# Shaping an antibody against the NagR DNA-binding domain

The target is the GntR-type helix-turn-helix domain of NagR, a transcriptional repressor from Bacillus subtilis. The site is a patch of helices and neighbouring loops that mixes hydrophobic side chains with glutamines and glutamates.

Target sequence: IPIYYQIMEQLKTQIKNGELQPDMPLPSEREYAEQFGISRMTVRQALSNLVNEGLLYRLKGRGTFVSKP

Starting antibody Fv: VH: QVQLQQSGPRLVRPSQTLSLTCAISGDSVTIFNVQWSWIRQSPSRGLEWLGRTRYISKWVNDYAVSVKSRITVNPDTSRNQFTLQLNSVTPEDTALYYCARLLQILSMGSKPYFDYWGQGTLVTVSS VL: QSALTQPASVSGSPGQSITISCTGTSSDIGGNDGVNWYQQHPDKAPKVLLYEVSRRPSGVSSRFSGSKSGNTASLTISGLQAEDQADYHCSSFTDKNTIVFGGGTKLTVL

Predicted structure:
């Protein structure tokens, strides 16, 4: 199972379960990559997919955030 | 559904090695945001964290100071499990042993918690 | 000797609120948000009630709440029910990436 899919599924689960609340900031791609030993490209793929699905949003210069329902 | 299934002997003689296995189903032992731990419980000492293993591009282990000289936690990716080895046991090591998963929430500055536990294995150290 | 201090037992009647304390150091409690609470019924593994002092995982009743003040964390159970009779354990994920537990508290529902 590809790592980017695992990241997406964990984020989706934690959003659904309320562990990640709307408008909560997420770590940067670099911070995730360093914390978990995963390539930045893999993290970027996962986060970008969830932004495209509307579960996350980006604010220019501020980072990636959990969307409101 | 994530399940942790424990196995191993329930009686160990003093000075021998206690060995327990925790088999994981519904999740991979290499999943990126968890740590795999051993915890024991006795009436006199309560719950006691013993150590953990985690996969961060390679396996990294951390152990409680009280057992650091005697403990090894070994992952086994081919069998999707991890093991506890505790050397040179004494009757003070008699306890109910749990394996557990420590889950990291994916927000900034978060701290993890144990979300799944094995069923427990009561190990008696006695001659 | 446990790293975190809890009362050995507490009791309450159905419908009442009770509070269980967990006291440690500034590194374990006062300056650390990695404080968790676990419920354990007889012959069962522990189950998480709260993490990060006061956050509830999905499926945990809002009757369970948490707070901290100084070096003491508190678990409050409101609307006490018979099924709440269990052992309660606090823990801290310390600044040295280790985990410490309290000695546990036996809750009796009268």
């Amino acid at each position: 199972i590809p790592i980017y899919y695992q990241i997406m599924e964990q984020l989706k689960t934690q959003i659904k379960n309320g562990e990640l609340q709307p408008d909560m900031p997420l770590p940067s791609e670099r911070e995730y990559a360093e914390q978990f030993g995963i390539s930045r490209m893999t993290v970027r793929q996962a986060l970008s997919n969830l932004v495209n699905e509307g579960l996350l949003y980006r604010l220019k210069g501020r980072g990636t955030f959990v969307s409101k329902p | 559904q994530v399940q942790l299934q424990q196995s191993g002997p329930r009686l160990v003689r003093p000075s021998q090695t206690l060995s327990l296995t925790c088999a994981i189903s519904g999740d991979s032992v290499t999943i990126f945001n968890v740590q795999w731990s051993w915890i024991r419980q006795s009436p006199s000492r309560g719950l006691e964290w013993l150590g953990r293993t985690r996969y961060i591009s390679k396996w990294v282990n951390d152990y409680a100071v009280s057992v650091k000289s005697r403990i090894t936690v070994n992952p086994d990716t081919s069998r999707n499990q991890f093991t506890l080895q505790l050397n040179s046991v004494t009757p003070e090591d008699t306890a109910l042993y749990y394996c557990a998963r420590l889950l990291q929430i994916l927000s900034m500055g978060s701290k993890p918690y144990f979300d799944y536990w094995g069923q427990g294995t009561l190990v008696t150290v006695s001659s | 000797q446990s790293a975190l201090t809890q009362p050995a037992s507490v009791s309450g009647s159905p419908g009442q609120s009770i509070t269980i304390s967990c006291t440690g150091t500034s590194s374990d409690i006062g300056g650390n948000d990695g404080v968790n609470w676990y419920q354990q019924h007889p012959d069962k593994a522990p189950k998480v009630l709260l993490y990060e002092v006061s956050r509830r995982p999905s499926g945990v009743s809002s009757r369970f709440s948490g707070s901290k003040s100084g070096n003491t964390a508190s678990l409050t159970i409101s609307g006490l029910q018979a099924e709440d009779q269990a052992d309660y354990h606090c823990s801290s994920f310390t600044d040295k990436n280790t985990i410490v537990f309290g000695g546990g508290t036996k809750l009796t529902v009268l």

Numbering runs sequentially along each chain and follows no antibody scheme. Antibody residues are marked heavy or light, and all others belong to the target. The structures and outcomes are all model predictions, so experiments could show something different.

At the start, heavy F32 in CDR-H1 lies against target Q6, I7, Q10, F36 and I38, while heavy L106 in CDR-H3 sits among Q10, L11, Q14, Y32 and F36. Each round alters the best design so far, called the reference, and is compared with it.

## Round 1

What does heavy M108K do in CDR-H3, where the methionine only grazes target P25, L26, P27 and E31?

Predicted affinity rises, and this becomes the reference. The lysine rests along P25, L26 and P27, forms a salt bridge with E31, and makes a backbone-to-backbone hydrogen bond with P25. Its charged tip probably helps hold the rest of the residue against this target loop.

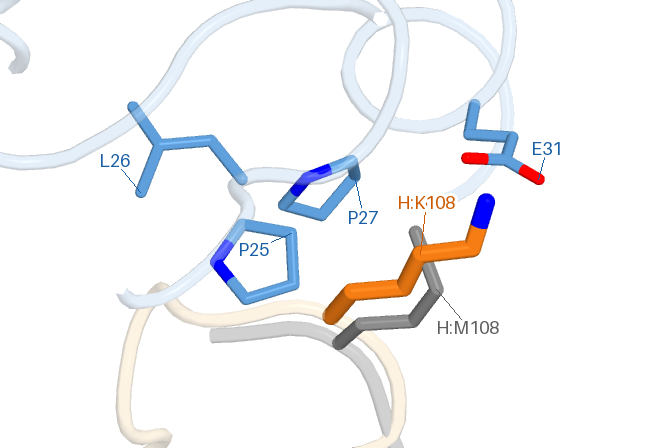
Heavy M108K beside target P25, L26, P27 and E31, with the old side chain gray, the new one orange and the target blue. Here and below, any dashes link polar atoms that lie close in one sampled model; a bond that most other predictions lack is treated as absent in the text.

## Round 2

How does heavy I31L + I56K + I105H fare, when these isoleucines, one in each heavy CDR, touch target Q10, F36 and E19 respectively?

Predicted affinity stays about level, and the reference is kept. Heavy L31 shifts to Q6, heavy K56 hydrogen-bonds to the E34 backbone while touching F36 and G37, and heavy H105 bonds to Q14. Heavy Q104 and K108 lose their backbone bonds to the target, so gains and losses may cancel.

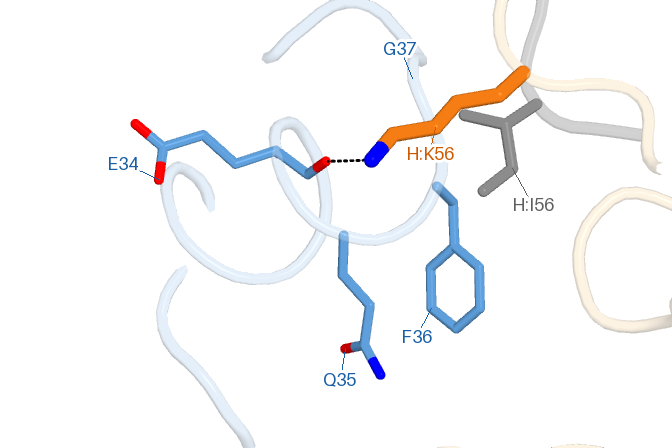
Heavy I56K with target E34, Q35, F36 and G37.

## Round 3

What about heavy I105H alone, replacing the CDR-H3 isoleucine that leans on target E19?

Predicted affinity falls, so the isoleucine stays. The histidine touches Q14 and E19, but the backbone bonds from heavy Q104 to target Q14 and from heavy K108 to target P25 disappear again. Histidine may disturb how CDR-H3 sits, outweighing the contacts gained elsewhere.

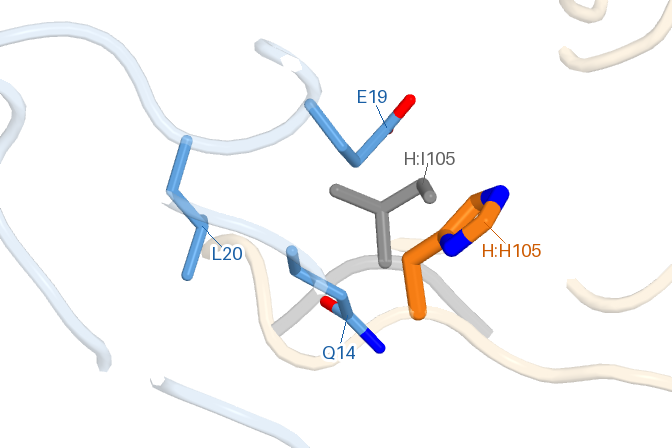
Heavy I105H with target Q14, E19 and L20.

## Round 4

Heavy I56 in CDR-H2 contacts target F36, while in CDR-H3 heavy L103 brushes Q14 and heavy S107 lies against M24. What follows from heavy I56K + L103Y + S107A?

Predicted affinity rises slightly, and all three substitutions enter the reference. The lysine keeps F36, adds G37 and bonds to the E34 backbone. The tyrosine meets Q14 and E19 and hydrogen-bonds to them, while the alanine only skims the loop around M24. Heavy Q104 loses its hold on Q14 and F36, which may limit the gain. This round cannot assign credit to any one substitution.

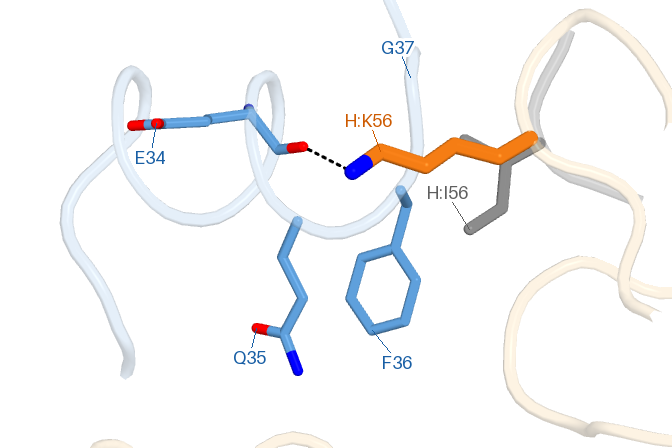
Heavy I56K near target E34, Q35, F36 and G37.

## Round 5

What happens with heavy K108G, which removes the side chain that follows target P25 to P27 and pairs with E31?

Predicted affinity falls, and the reference stands. Glycine keeps only a faint contact with P27, without the salt bridge or the P25 backbone bond. Heavy K56 and Y103 also lose their bonds to target E34 and E19. Lost contacts and a more flexible loop could both contribute.

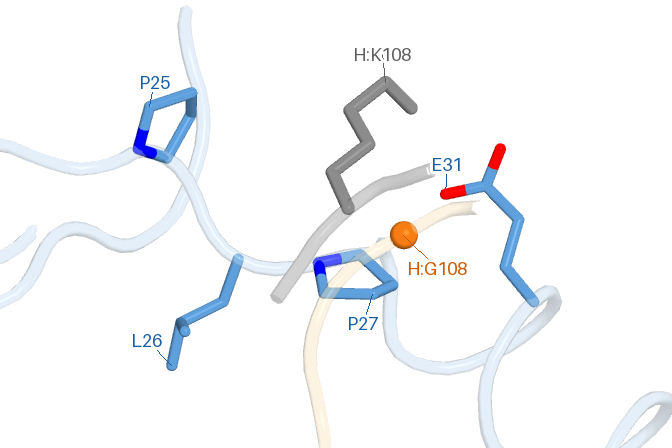
Heavy K108G with target P25, L26, P27 and E31.

## Round 6

Heavy F32 covers the patch around target I7 and F36, heavy L106 sits by L11 and Y32, and heavy Y113 in CDR-H3 bonds to E19. How does heavy F32L + L106Y + Y113K compare?

The set is dropped because predicted affinity falls. Heavy L32 no longer reaches Q6 or I38, heavy Y106 adds a bond to Q10, and heavy K113 forms a salt bridge with E19. Heavy N33 loses its packing against Q10 and F36. The new polar contacts may not repay the poorer fit, though the individual effects cannot be separated.

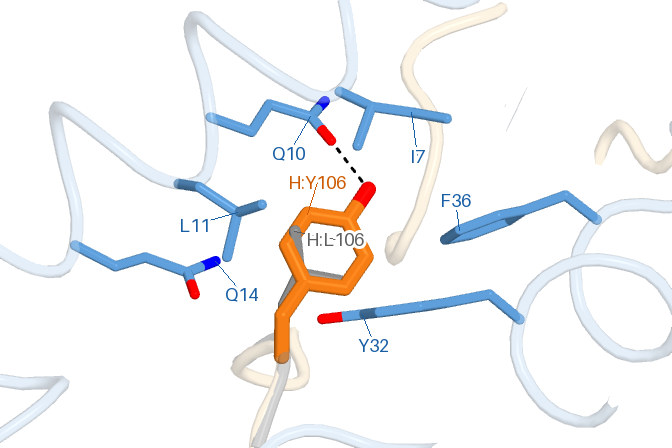
Heavy L106Y among target I7, Q10, L11, Q14, Y32 and F36.

## Round 7

What if heavy K108A leaves just a methyl group where lysine meets target P25, L26, P27 and E31?

Predicted affinity falls, so lysine is retained. Alanine preserves the P25 backbone bond and the contacts along the loop, but cannot pair with E31. This suggests that the charge matters, although light R55 also loses a bond to the E19 backbone.

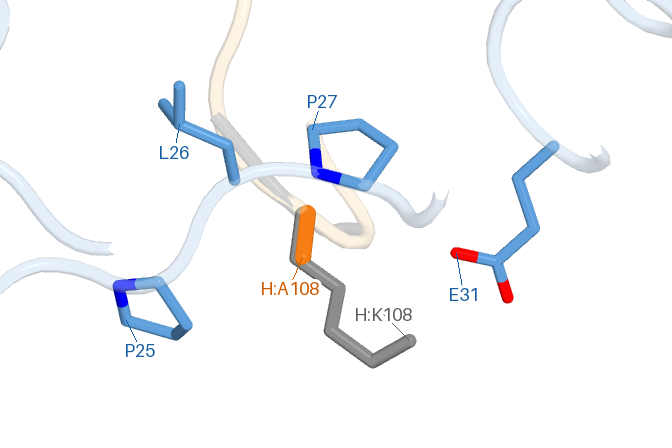
Heavy K108A with target P25, L26, P27 and E31.

## Round 8

Where does heavy K56I + Y103L + K108A lead, given that the old side chains bond to the target E34 backbone, to Q14 and E19, and to E31, respectively?

Predicted affinity is essentially unchanged, and the reference remains. Those polar links all vanish, though heavy I56 still touches F36 and heavy A108 holds P25 and P27. Heavy Q104 regains Q14 and F36, and heavy A107 settles against M24. That may compensate, but the contacts do not fully explain why heavy K108A is tolerated here and costly alone.

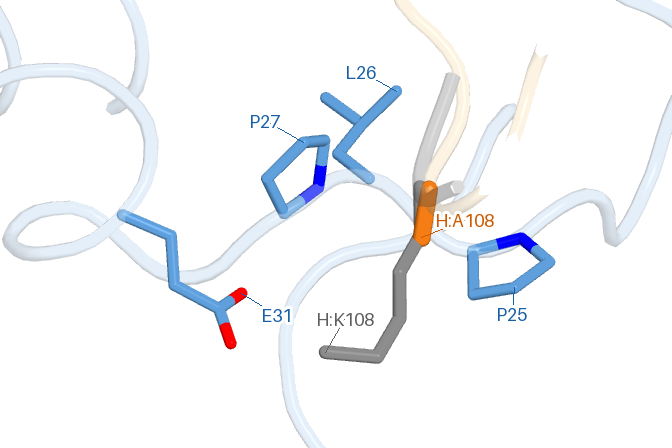
Heavy K108A beside target P25, L26, P27 and E31.

## Round 9

Heavy L106 nestles among target Q10, L11, Q14, Y32 and F36, with backbone bonds to Q14 and Y32. What is the effect of heavy L106W?

Predicted affinity falls, and leucine stays. Tryptophan reaches I7 and bonds to Q10, but the backbone bond to Y32 is lost. Heavy F32 gives up packing against Q10 and I38, as does heavy N33 against Q10. Like tyrosine in round 6, the large ring seems to crowd CDR-H1.

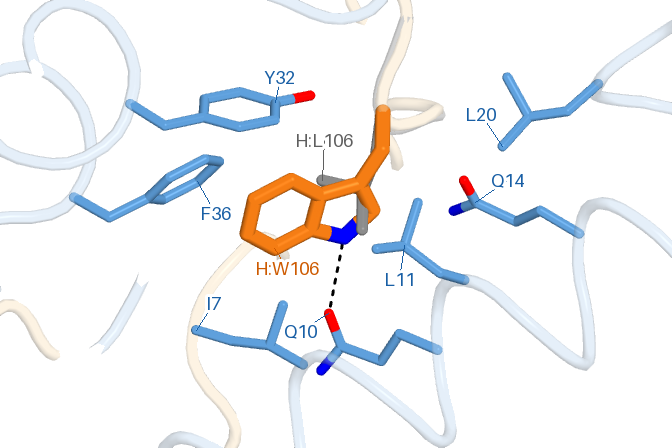
Heavy L106W among target I7, Q10, L11, Q14, L20, Y32 and F36.

## Round 10

Heavy K56 bonds to the target E34 backbone, its neighbour heavy S57 lightly contacts F36 and G37, and heavy K108 pairs with E31. What comes of heavy K56I + S57E + K108A?

Predicted affinity falls, and nothing is carried forward. Heavy E57 reaches I3 and bonds to T42, heavy I56 touches F36 and I38, and heavy A108 holds only P25. The E34 and E31 links are gone, and heavy L106 loses Y32. The antibody may have shifted toward new contacts at the expense of central ones.

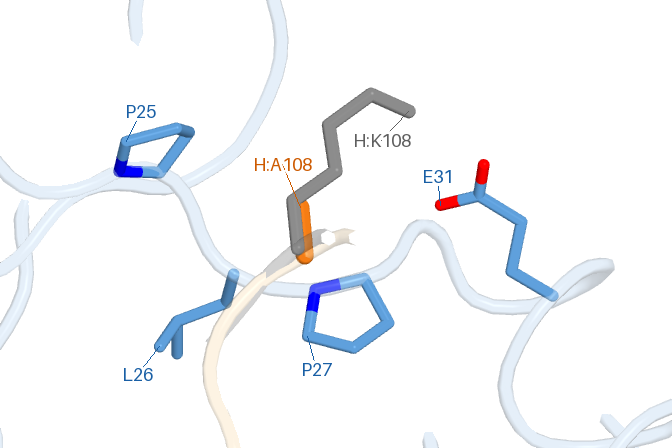
Heavy K108A near target P25, L26, P27 and E31.

## Round 11

In the current reference, heavy I31 in CDR-H1 scarcely reaches target Q6 and Q10. What does heavy I31L do by itself?

Predicted affinity rises, giving a new reference. Leucine lies against Q10, and heavy Q104 recovers its backbone bond to Q14 and its contact with F36. Leucine branches farther from the backbone than isoleucine, which may suit this helix surface. In round 2, the accompanying substitutions or the different reference may have hidden the benefit.

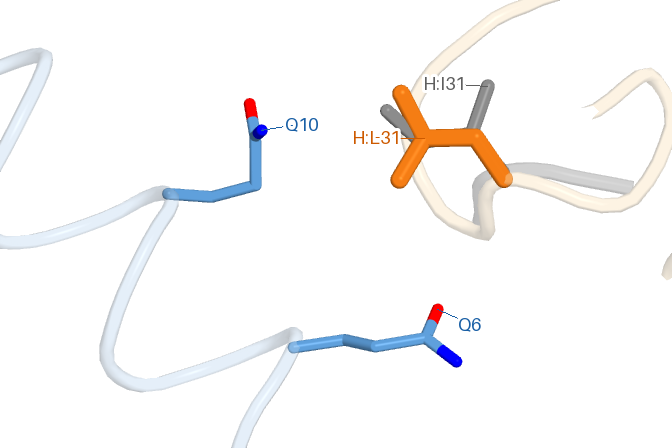
Heavy I31L with target Q6 and Q10.

## Round 12

And heavy L31Y, which puts an aromatic ring where leucine rests on target Q10?

A slight fall in predicted affinity leaves the reference in place. Tyrosine spans Q6 and Q10, but heavy N33 loses its packing against F36, and heavy Y103 against Q14. The extra bulk may nudge other residues out of position.

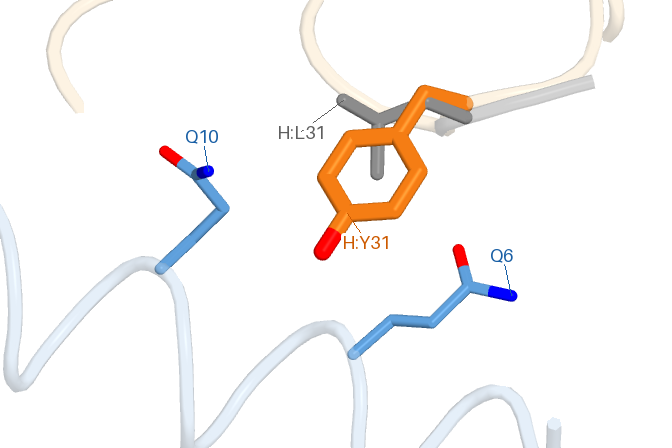
Heavy L31Y with target Q6 and Q10.

## Round 13

Heavy F32 contacts target Q6, I7, Q10, F36 and I38, heavy N33 bonds to Q10 and touches F36, and light S58 in CDR-L2 grazes N17. How does heavy F32D + heavy N33D + light S58H turn out?

Predicted affinity falls sharply, and the reference is kept. No reliable bound arrangement emerges, so new contacts cannot be described. Adjacent negative charges would plausibly be costly to bury against a largely hydrophobic patch, especially without the phenyl ring, but no substitution is tested alone.

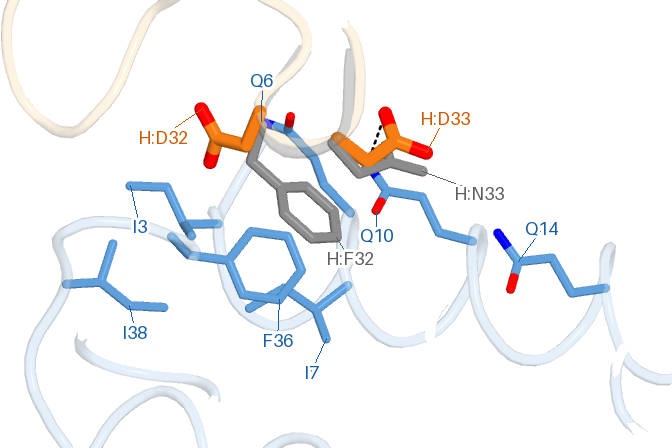
Heavy F32D + N33D with target I3, Q6, I7, Q10, Q14, F36 and I38.

## Round 14

Heavy N33 engages target Q10 and F36, heavy A107 skims L20, M24, P25 and P27, and light R55 in CDR-L2 brushes E19 and M24. What results from heavy N33S + heavy A107V + light R55I?

Predicted affinity falls steeply, and the set is discarded. Serine bonds to Q10 and Q14 but leaves F36, valine meets L20 and M24, and isoleucine finds no lasting contact. Heavy L31 and F32 lose their packing against target Q10, and the latter also leaves I38. A rearranged CDR-H1 may contribute, but the contacts do not explain the size of the fall.

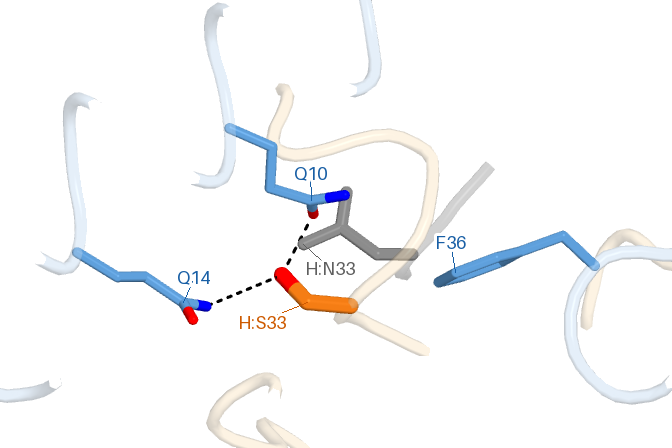
Heavy N33S with target Q10, Q14 and F36.

## Round 15

What does heavy K56I do alone, replacing the lysine that bonds to the target E34 backbone and lies over F36 and G37?

Predicted affinity falls, so lysine stays. Isoleucine touches only F36, and heavy F32, N33 and Y103 each lose some packing. Lysine probably suits this spot because its long chain can cross F36 and still donate a hydrogen bond near the end of the target helix.

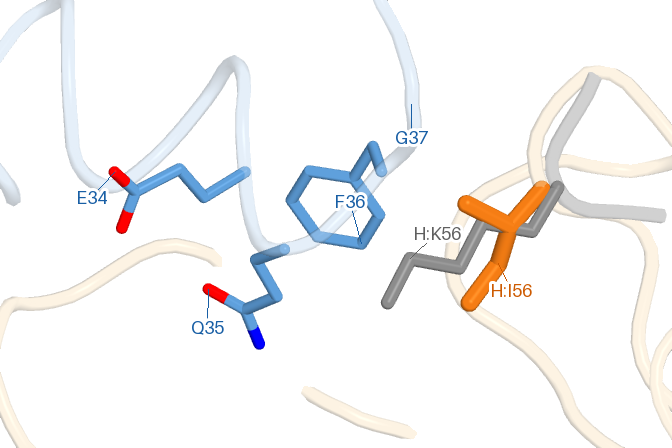
Heavy K56I with target E34, Q35, F36 and G37.

## Which design comes out best?

The reference from round 11 does. It carries heavy I31L + I56K + L103Y + S107A + M108K, with the light chain unchanged. Its predicted affinity is far above that of the start, and its interface is modelled with confidence.

Final sequence: VH: QVQLQQSGPRLVRPSQTLSLTCAISGDSVTLFNVQWSWIRQSPSRGLEWLGRTRYKSKWVNDYAVSVKSRITVNPDTSRNQFTLQLNSVTPEDTALYYCARLYQILAKGSKPYFDYWGQGTLVTVSS VL: QSALTQPASVSGSPGQSITISCTGTSSDIGGNDGVNWYQQHPDKAPKVLLYEVSRRPSGVSSRFSGSKSGNTASLTISGLQAEDQADYHCSSFTDKNTIVFGGGTKLTVL

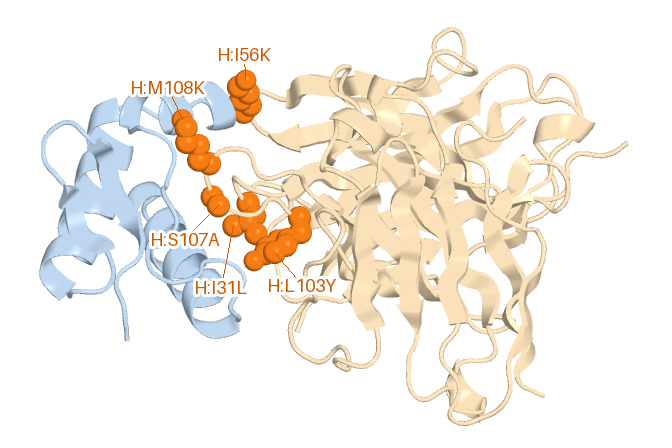
The whole final complex, with the target pale blue, the antibody pale orange and the side chains that differ from the start as orange spheres.

## What does this target want from a binder?

The predictions favor a closely fitted hydrophobic centre, with phenylalanine at heavy 32 over target I7, F36 and I38, and leucine at heavy 106 beside L11 and Y32. Around it, heavy N33 bonds to Q10, the CDR-H3 backbone bonds to Q14, and leucine suits heavy 31 better than isoleucine or tyrosine.

At the edges, they favor lysine at heavy 108 for target E31 and the P25 loop, and at heavy 56 for the E34 backbone. These preferences depend on context, since replacing both lysines along with heavy Y103 makes little difference. That tyrosine bonds to Q14 and E19, but neither its contribution nor that of heavy A107 is isolated.

The predictions disfavor tryptophan at heavy 106, histidine at heavy 105, and glycine or alanine alone at heavy 108. Every combination that alters heavy F32 or N33 also lowers predicted affinity. New contacts seldom appear to help when they loosen the packing around target Q10 and F36.